Scientist: The target is bacterial ribosome-binding factor A: MTHEEIKRHRTESILKEIIPEALGSLSDERINGLTVTDVICSKGRSDAKVYLDKSFLTPKEQGEALRQLRTVAGYIQNHCKQTEGWFKAPRFVFEFDEQPEHQSKMEDLFKQIASRNKGEENSDES

The starting nanobody, numbered sequentially along its chain, is: QVQLQESGGGLVQAGGSLRLSCAASGRDISGFTVGWFRQAPGKEREFVAAIRPKSSFTNYADSVKGRFTISRDNAKNTVYLQMNSLKPEDTAVYYCAAKEPNTGGSDSNYWGQGTQVTVSS

Computed backbone of the complex, before any changes:
């Protein structure tokens, strides 16, 4: 892994922690409880895509959240800059997570649980 | 680890009401987003309602808005779904799910085992 890749991954890890905190500090209920699933920085860390969990939102609420996130993106950027003491923080673009692999893992777990309902569980195993 | 157990399902006539409970054990879930999902036979899982920790913010699927109310009692580590004006279309197995905030990945999701709701016409 190159030096630039190491810096980029470190920045991504930090942002996964502090962006949800910045969102949680807002009074806007459409966005203040959103969960970050991933952060992907561009080379040079000038921009970052911030992926959000959509599991608990309707499509209408997702659209409303993205609109509001665009209006507060600068606030969140400045919060991250100040919290980490960075000279410059990435510009954020927010998207809801559509990764098939992530959705497949969640769906497989749910299907396993749902199939157990047809054969009543007779003992506790954990 | 978090274990979720749903209860309160059953058979009810159209227009009736039920209250579902999702009791958590293992960890305190007052800081989690908790939601209800449902699955009817042969259909995909459908989002029903969710409640967030910080603001008690709630959101609902359009199909249940105005009829269902999600709430939480953190002292009992339990989340409720009050279902009013029930319709045959609400017939499904209802599942509780909890998501720990400020975490990535699917490892932060916990599911209950489900409770059957059957609404007769």
């Amino acid at each position: 892994m190159t030096h630039e890749e190491i810096k980029r991954h470190r920045t991504e890890s930090i942002l996964k922690e502090i962006i949800p905190e910045a969102l949680g500090s807002l009074s806007d209920e459409r966005i203040n409880g959103l969960t970050v699933t991933d952060v992907i920085c561009s080379k040079g860390r000038s921009d970052a895509k911030v992926y959000l969990d959509k599991s608990f939102l309707t499509p209408k609420e997702q659209g409303e959240a993205l609109r509001q996130l665009r209006t507060v993106a600068g606030y969140i950027q400045n919060h991250c800059k100040q919290t980490e003491g960075w000279f410059k923080a990435p510009r954020f673009v927010f998207e809801f997570d559509e990764q098939p692999e992530h959705q497949s893992k969640m769906e497989d777990l749910f299907k396993q649980i749902a199939s157990r309902n047809k054969g009543e569980e007779n003992s506790d195993e954990s | 680890q978090v274990q979720l157990q749903e209860s309160g399902g059953g058979l009810v006539q159209a227009g009736g009401s039920l209250r579902l409970s999702c009791a958590a054990s293992g960890r305190d879930i007052s800081g989690f987003t908790v939601g209800w999902f449902r699955q009817a036979p042969g259909k995909e899982r459908e989002f029903v309602a969710a409640i967030r920790p910080k603001s008690s913010f709630t959101n609902y699927a359009d199909s249940v808005k105005g009829r269902f109310t999600i709430s939480r009692d953190n002292a009992k580590n339990t989340v409720y779904l009050q279902m009013n004006s029930l319709k045959p279309e609400d017939t499904a197995v209802y599942y509780c799910a909890a998501k720990e905030p400020n975490t990535g990945g699917s490892d932060s999701n916990y599911w209950g085992q489900g409770t059957q709701v059957t609404v007769s016409s």

Colleague: Every structure and binding outcome here is computed, and none is measured.

Scientist: Compared with the starting design, is G35I predicted to bind more tightly or more loosely?

Colleague: More loosely. The binder's G35, in CDR1, just grazes the target's F56. With isoleucine, the complex has no reliable predicted arrangement. A branched side chain may crowd the space that glycine leaves for that ring.

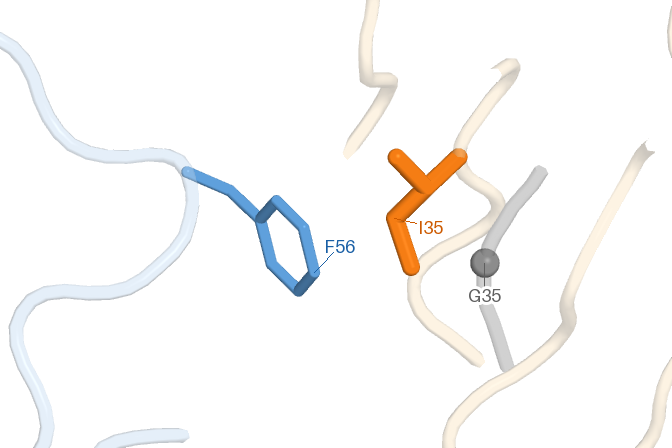
G35I beside target F56, with the old side chain gray, the new one orange and target residues blue. Each close-up shows one of several predicted models, with close polar atoms joined by dashes; the description keeps to bonds found in a majority of the models.

Scientist: Is predicted binding preserved, improved or reduced by R52Y with F57M, both in CDR2?

Colleague: Reduced. The binder's R52 hydrogen-bonds to the backbone of target E29 and rests on G33, while its F57 lies against target E29 and R30. The variant's placement is uncertain. Losing either the long hydrogen-bond donor or the flat ring could be responsible.

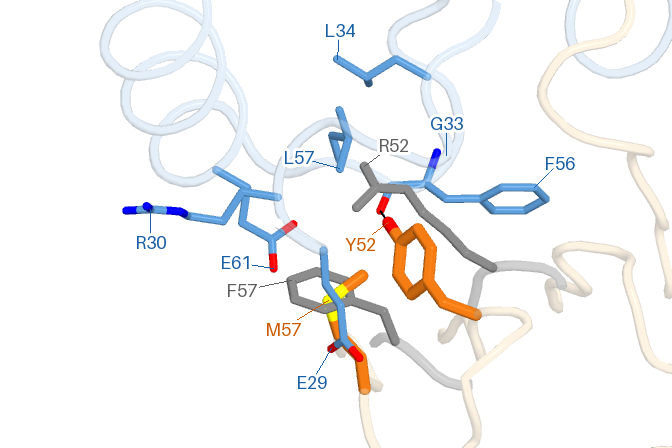
R52Y and F57M near target E29, R30 and G33.

Scientist: How would you categorise R52W with K54R?

Colleague: Affinity-reducing, by prediction, so the starting design stays. R52 is replaced again, along with CDR2's K54, which hydrogen-bonds to the backbone of target G24. No dependable pose emerges. An aromatic ring may be a poor substitute for arginine at 52, though both designs that try one carry a second mutation.

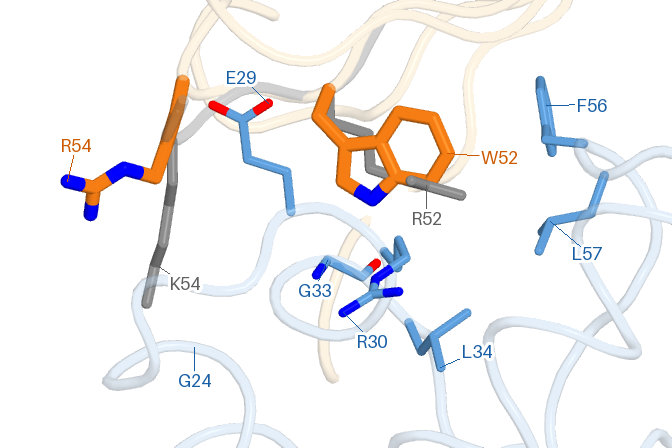
R52W and K54R overlaid on the earlier pose, near target G24, E29 and G33.

Scientist: True or false: F57Y with G104Y is expected to cost some binding.

Colleague: False; it gains predicted binding and becomes the best design so far. The binder's Y57 keeps the phenylalanine's contacts with target E29 and R30. In CDR3, G104 only skims target V36 and T37, whereas Y104 packs against K16, V36, T37 and D38 and hydrogen-bonds to K16. The binder's G105 also gains a backbone-to-backbone hydrogen bond with target V36. The new contacts point to Y104, but both mutations go forward without being tested apart.

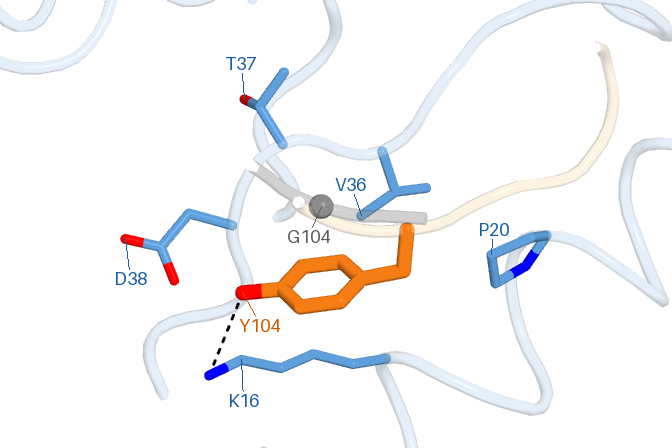
G104Y among target K16, V36, T37 and D38.

Scientist: Against that design, does T33W with N109F give a tighter or looser predicted binder?

Colleague: Much looser. The binder's T33, in CDR1, sits against target F56, and N109, in CDR3, against target M106. With two large rings in their place, the prediction finds no convincing fit. Either could overfill a spot where a modest side chain already reaches the target.

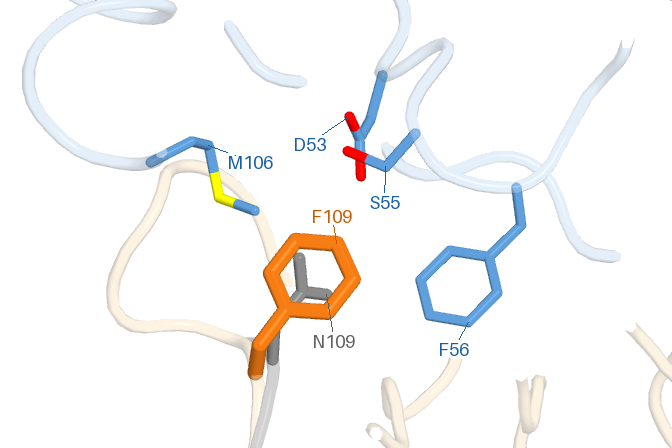
N109F overlaid on the earlier pose, near target F56 and M106.

Scientist: Do G35V and K54L together preserve, improve or reduce predicted binding?

Colleague: They reduce it sharply, leaving no trustworthy pose. Valine adds a branch beside target F56, much as isoleucine does. Leucine removes the positive charge of the binder's K54, which now lies against the acidic target E29. Crowding at 35 would fit the G35I result, but K54L may contribute.

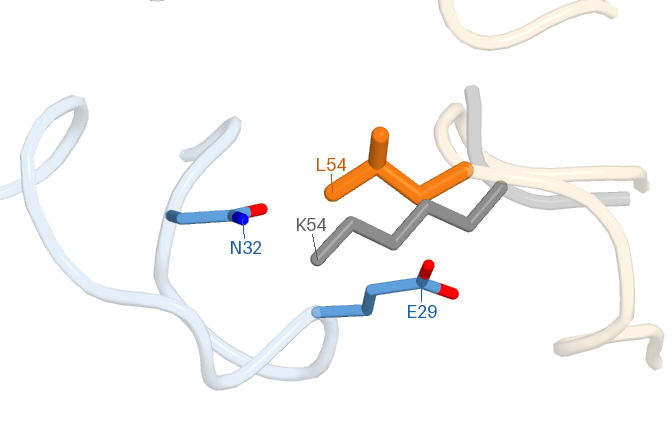
K54L near target E29 and N32.

Scientist: Which category fits N59E with Y104F?

Colleague: Strongly affinity-reducing in the prediction. The binder's N59, in CDR2, hydrogen-bonds to target E61 and the backbone of F56. Glutamate cannot donate those bonds and may repel E61. Phenylalanine at binder position 104 lacks the hydroxyl available to bond with target K16. The variant has no clear placement, so the blame cannot be divided.

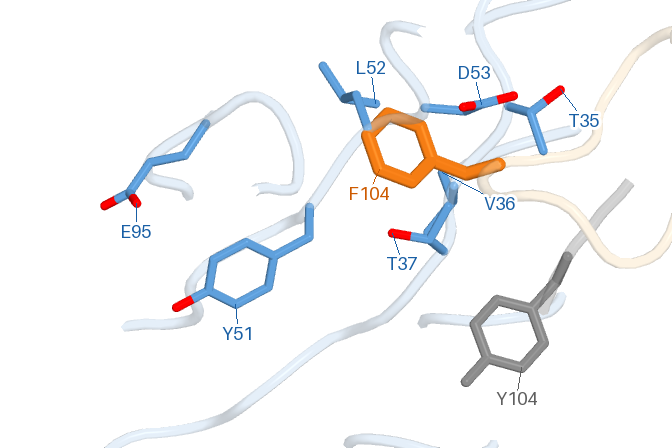
Y104F overlaid on the earlier pose, near target T35, V36 and T37.

Scientist: True or false: A97V would lose some predicted binding.

Colleague: True, it is expected to lose binding. The binder's A97, at the base of CDR3, touches target F56, and with valine the pose becomes uncertain. Just two extra methyl groups make the difference, suggesting a snug fit around that ring.

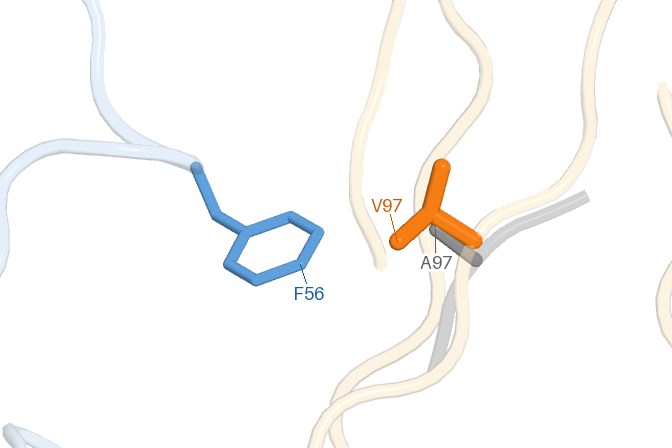
A97V beside target F56.

Scientist: Is K99R with T103N, both in CDR3, expected to be tighter or looser?

Colleague: Neither; predicted affinity roughly matches the best design so far, which stays. Like the lysine, the binder's R99 packs against target T35, D53 and F56 and forms a salt bridge with D53. Binder position 103 makes only glancing contact as either residue. Keeping a long, positive side chain at 99 seems to preserve its role.

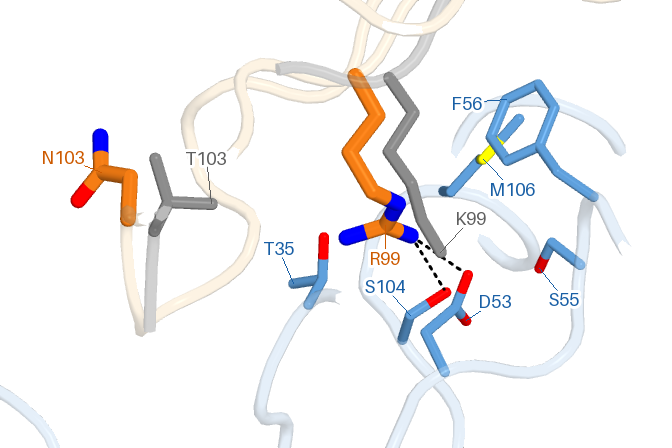
K99R and T103N near target T35, D53 and F56.

Scientist: Does predicted binding hold, rise or fall with G35Y and N102D?

Colleague: It falls steeply, and the binder has no reliable position. Tyrosine puts a whole ring where G35 borders target F56. CDR3's N102 only brushes target P20, G24 and N32, but aspartate brings negative charge toward the target's E21. Both could hurt, and all three replacements of G35 are consistent with a lack of room.

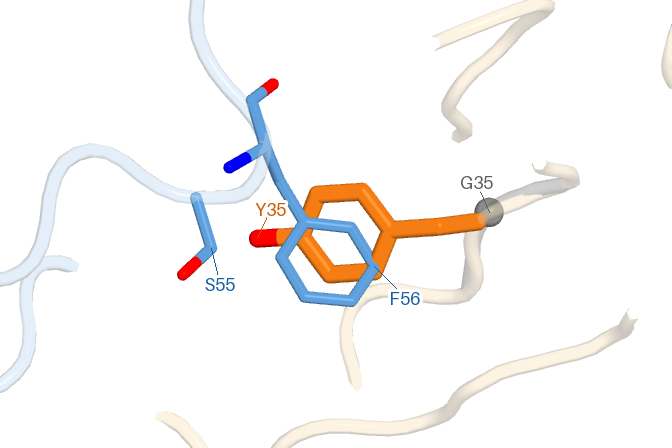
G35Y overlaid on the earlier pose, beside target S55 and F56.

Scientist: Would you class K99Y as enhancing, reducing or neutral for predicted affinity?

Colleague: Strongly reducing, with no convincing pose. The binder's K99 lays its chain against target T35 and F56 and pairs its charge with D53. Tyrosine is rigid and cannot form that salt bridge. Given that arginine is tolerated, this site seems to need flexibility and positive charge.

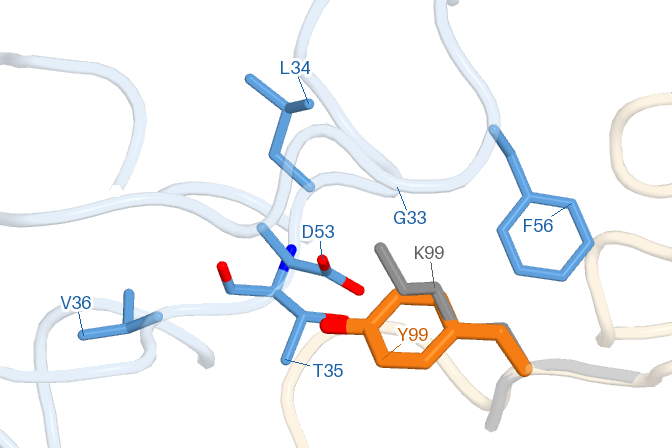
K99Y overlaid on the earlier pose, near target T35, D53 and F56.

Scientist: True or false: K54G with N109L costs predicted binding.

Colleague: False; predicted binding is about the same, and neither mutation is kept. The binder's L109 adds contact with target F56 to that with M106. Meanwhile, G54 gives up the lysine's contact with target E29, and the backbone bond between binder G105 and target V36 disappears. Gains and losses may cancel, but K54 appears dispensable here.

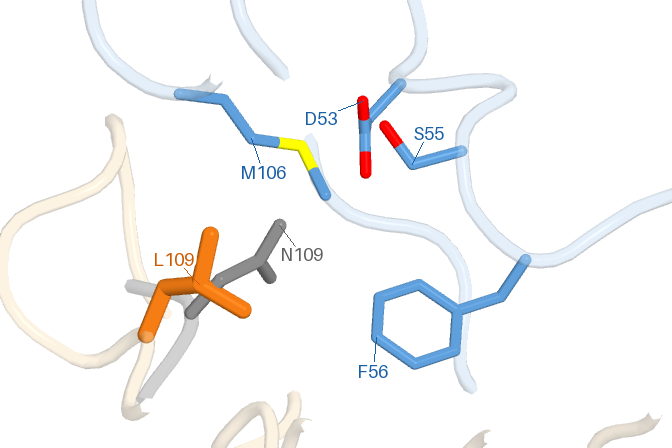
N109L near target F56 and M106.

Scientist: Does Y104W with D107N tighten or loosen modelled binding?

Colleague: Neither; it is roughly level, so the best design so far stands. The binder's W104 covers the same target residues, K16, V36, T37 and D38, without the hydrogen bond to K16. CDR3's N107 sits more fully against target K105 than aspartate does. A broad ring at 104 may matter more than that particular bond.

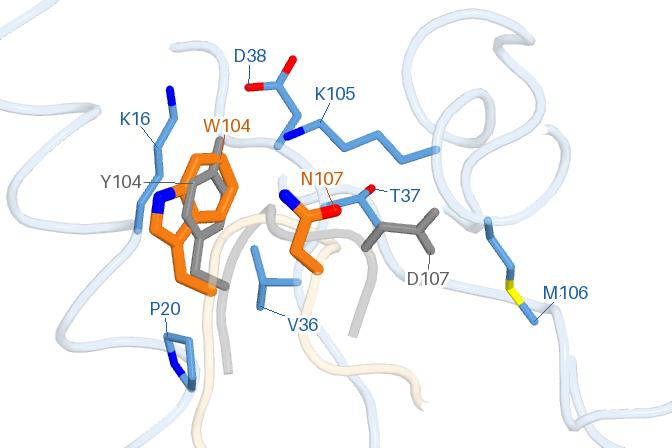
Y104W and D107N near target K16, V36, T37, D38 and K105.

Scientist: Is predicted binding preserved, improved or reduced by K99R with S106Y?

Colleague: Improved, and both mutations enter the best design so far. CDR3's S106 has no consistent target contact, but Y106 reaches target T37, D53, H102 and M106 and hydrogen-bonds to D97. The binder's R99 keeps the salt bridge to target D53 and adds a hydrogen bond to T35, while framework W111 loses contact with target L109. Since K99R makes little difference alongside T103N, the tyrosine probably supplies much of the gain, though it is never tested alone.

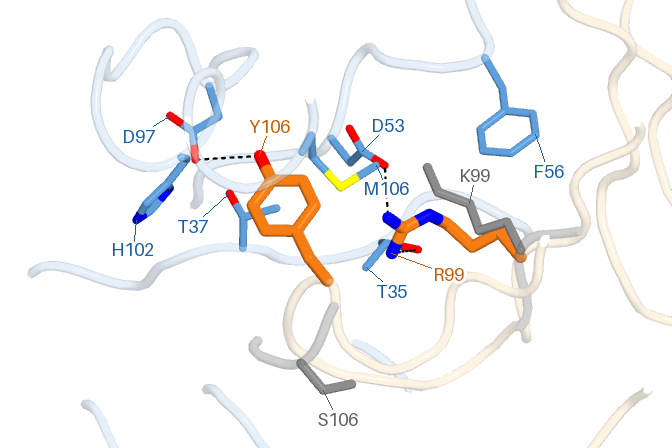
K99R and S106Y among target T35, T37, D53, D97, H102 and M106.

Scientist: How do you categorise Y104D with G105H?

Colleague: Predicted to be strongly affinity-reducing. The binder's Y104 covers its usual patch, now hydrogen-bonding to the backbone of target T37, while G105 bonds to the backbone of V36. Neither replacement holds any lasting contact. Binder R99 also loses its bond to target T35, and Y106 its packing on D53. Aspartate may be repelled by target D38, and histidine may not suit the loop's shape.

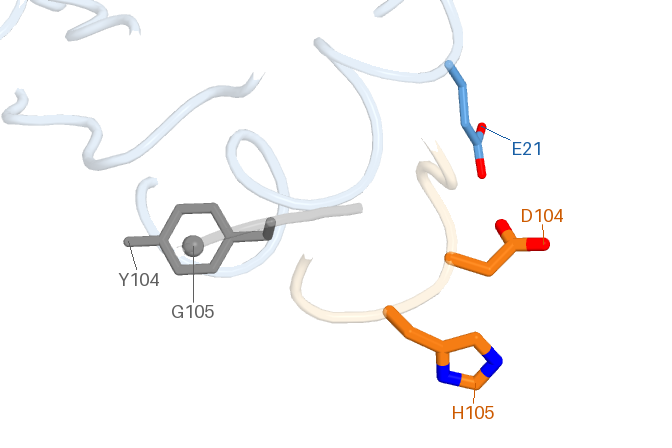
Y104D and G105H with target E21, the old binder overlaid on the new pose.

Scientist: True or false: N102R is expected to sacrifice some binding.

Colleague: False; predicted binding rises greatly, making this the best design so far. The binder's N102 only skirts the target, whereas R102 packs against target E21 and G24, forms a salt bridge with E21 and hydrogen-bonds to the G24 backbone. Arginine's reach and charge seem well matched to this acidic helix. Binder R52 also regains its bond to the backbone of target E29. The gain comes even though framework R45 loses its salt bridge to target E107, and framework E44 now lies near that like charge.

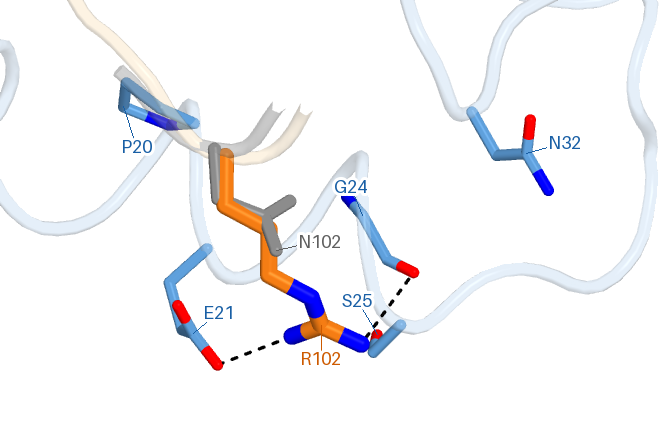
N102R near target P20, E21, G24 and N32.

Scientist: Is P53A with R99E a tighter or looser binder in the prediction?

Colleague: Far looser, with no dependable pose. The binder's P53 hardly reaches target E29, though it may shape CDR2. Its R99 now hydrogen-bonds to the backbone of target G33 and lies against F56. Glutamate cannot donate that bond and brings negative charge near target D53. That is a plausible cause, but P53A may share responsibility.

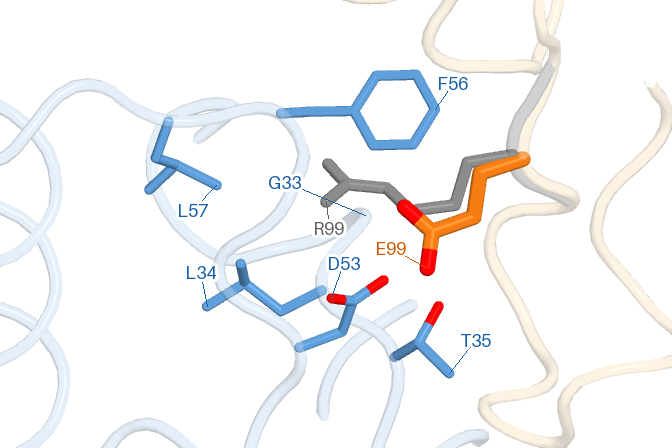
R99E overlaid on the earlier pose, near target G33, D53 and F56.

Scientist: Which design is best overall?

Colleague: The one carrying F57Y, K99R, N102R, G104Y and S106Y. It is predicted to bind far better than the start, with a confidently modelled interface: QVQLQESGGGLVQAGGSLRLSCAASGRDISGFTVGWFRQAPGKEREFVAAIRPKSSYTNYADSVKGRFTISRDNAKNTVYLQMNSLKPEDTAVYYCAAREPRTYGYDSNYWGQGTQVTVSS

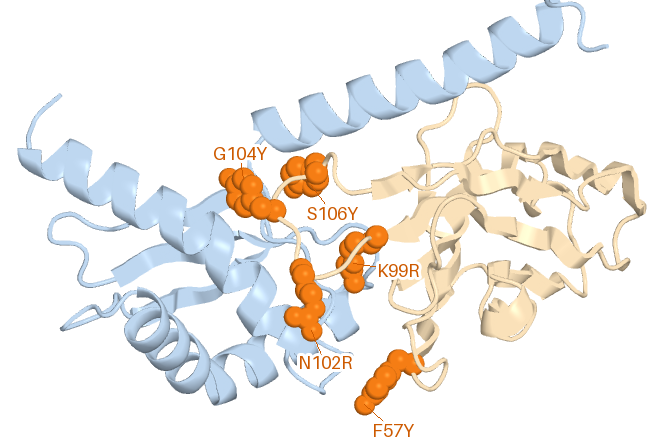
The whole final complex, with the target pale blue, the binder pale orange and side chains that differ from the start as orange spheres.

Scientist: So what does this target want from a binder?

Colleague: The predictions favor a snug pocket for target F56, lined by binder T33, F37, F47, A50, A97 and R99, with G35 left small. In CDR3, they favor a long, positive side chain at 99, arginine at 102 facing target E21, a broad aromatic at 104 against target K16 and V36 to D38, and tyrosine at 106 reaching target D97. Binder G105 supplies a backbone bond to target V36.

In CDR2, they favor keeping the hydrogen-bond donors R52 and N59 near target E29 and E61, and a ring at 57. Framework Y95 and W111 cover target F110 and I113, although no mutation tests them.

The predictions disfavor extra bulk at binder positions 35 and 97, and tyrosine at 99. Acidic residues at 59, 99, 102 and 104 also look unpromising against this acidic surface, though each is seen only alongside another mutation.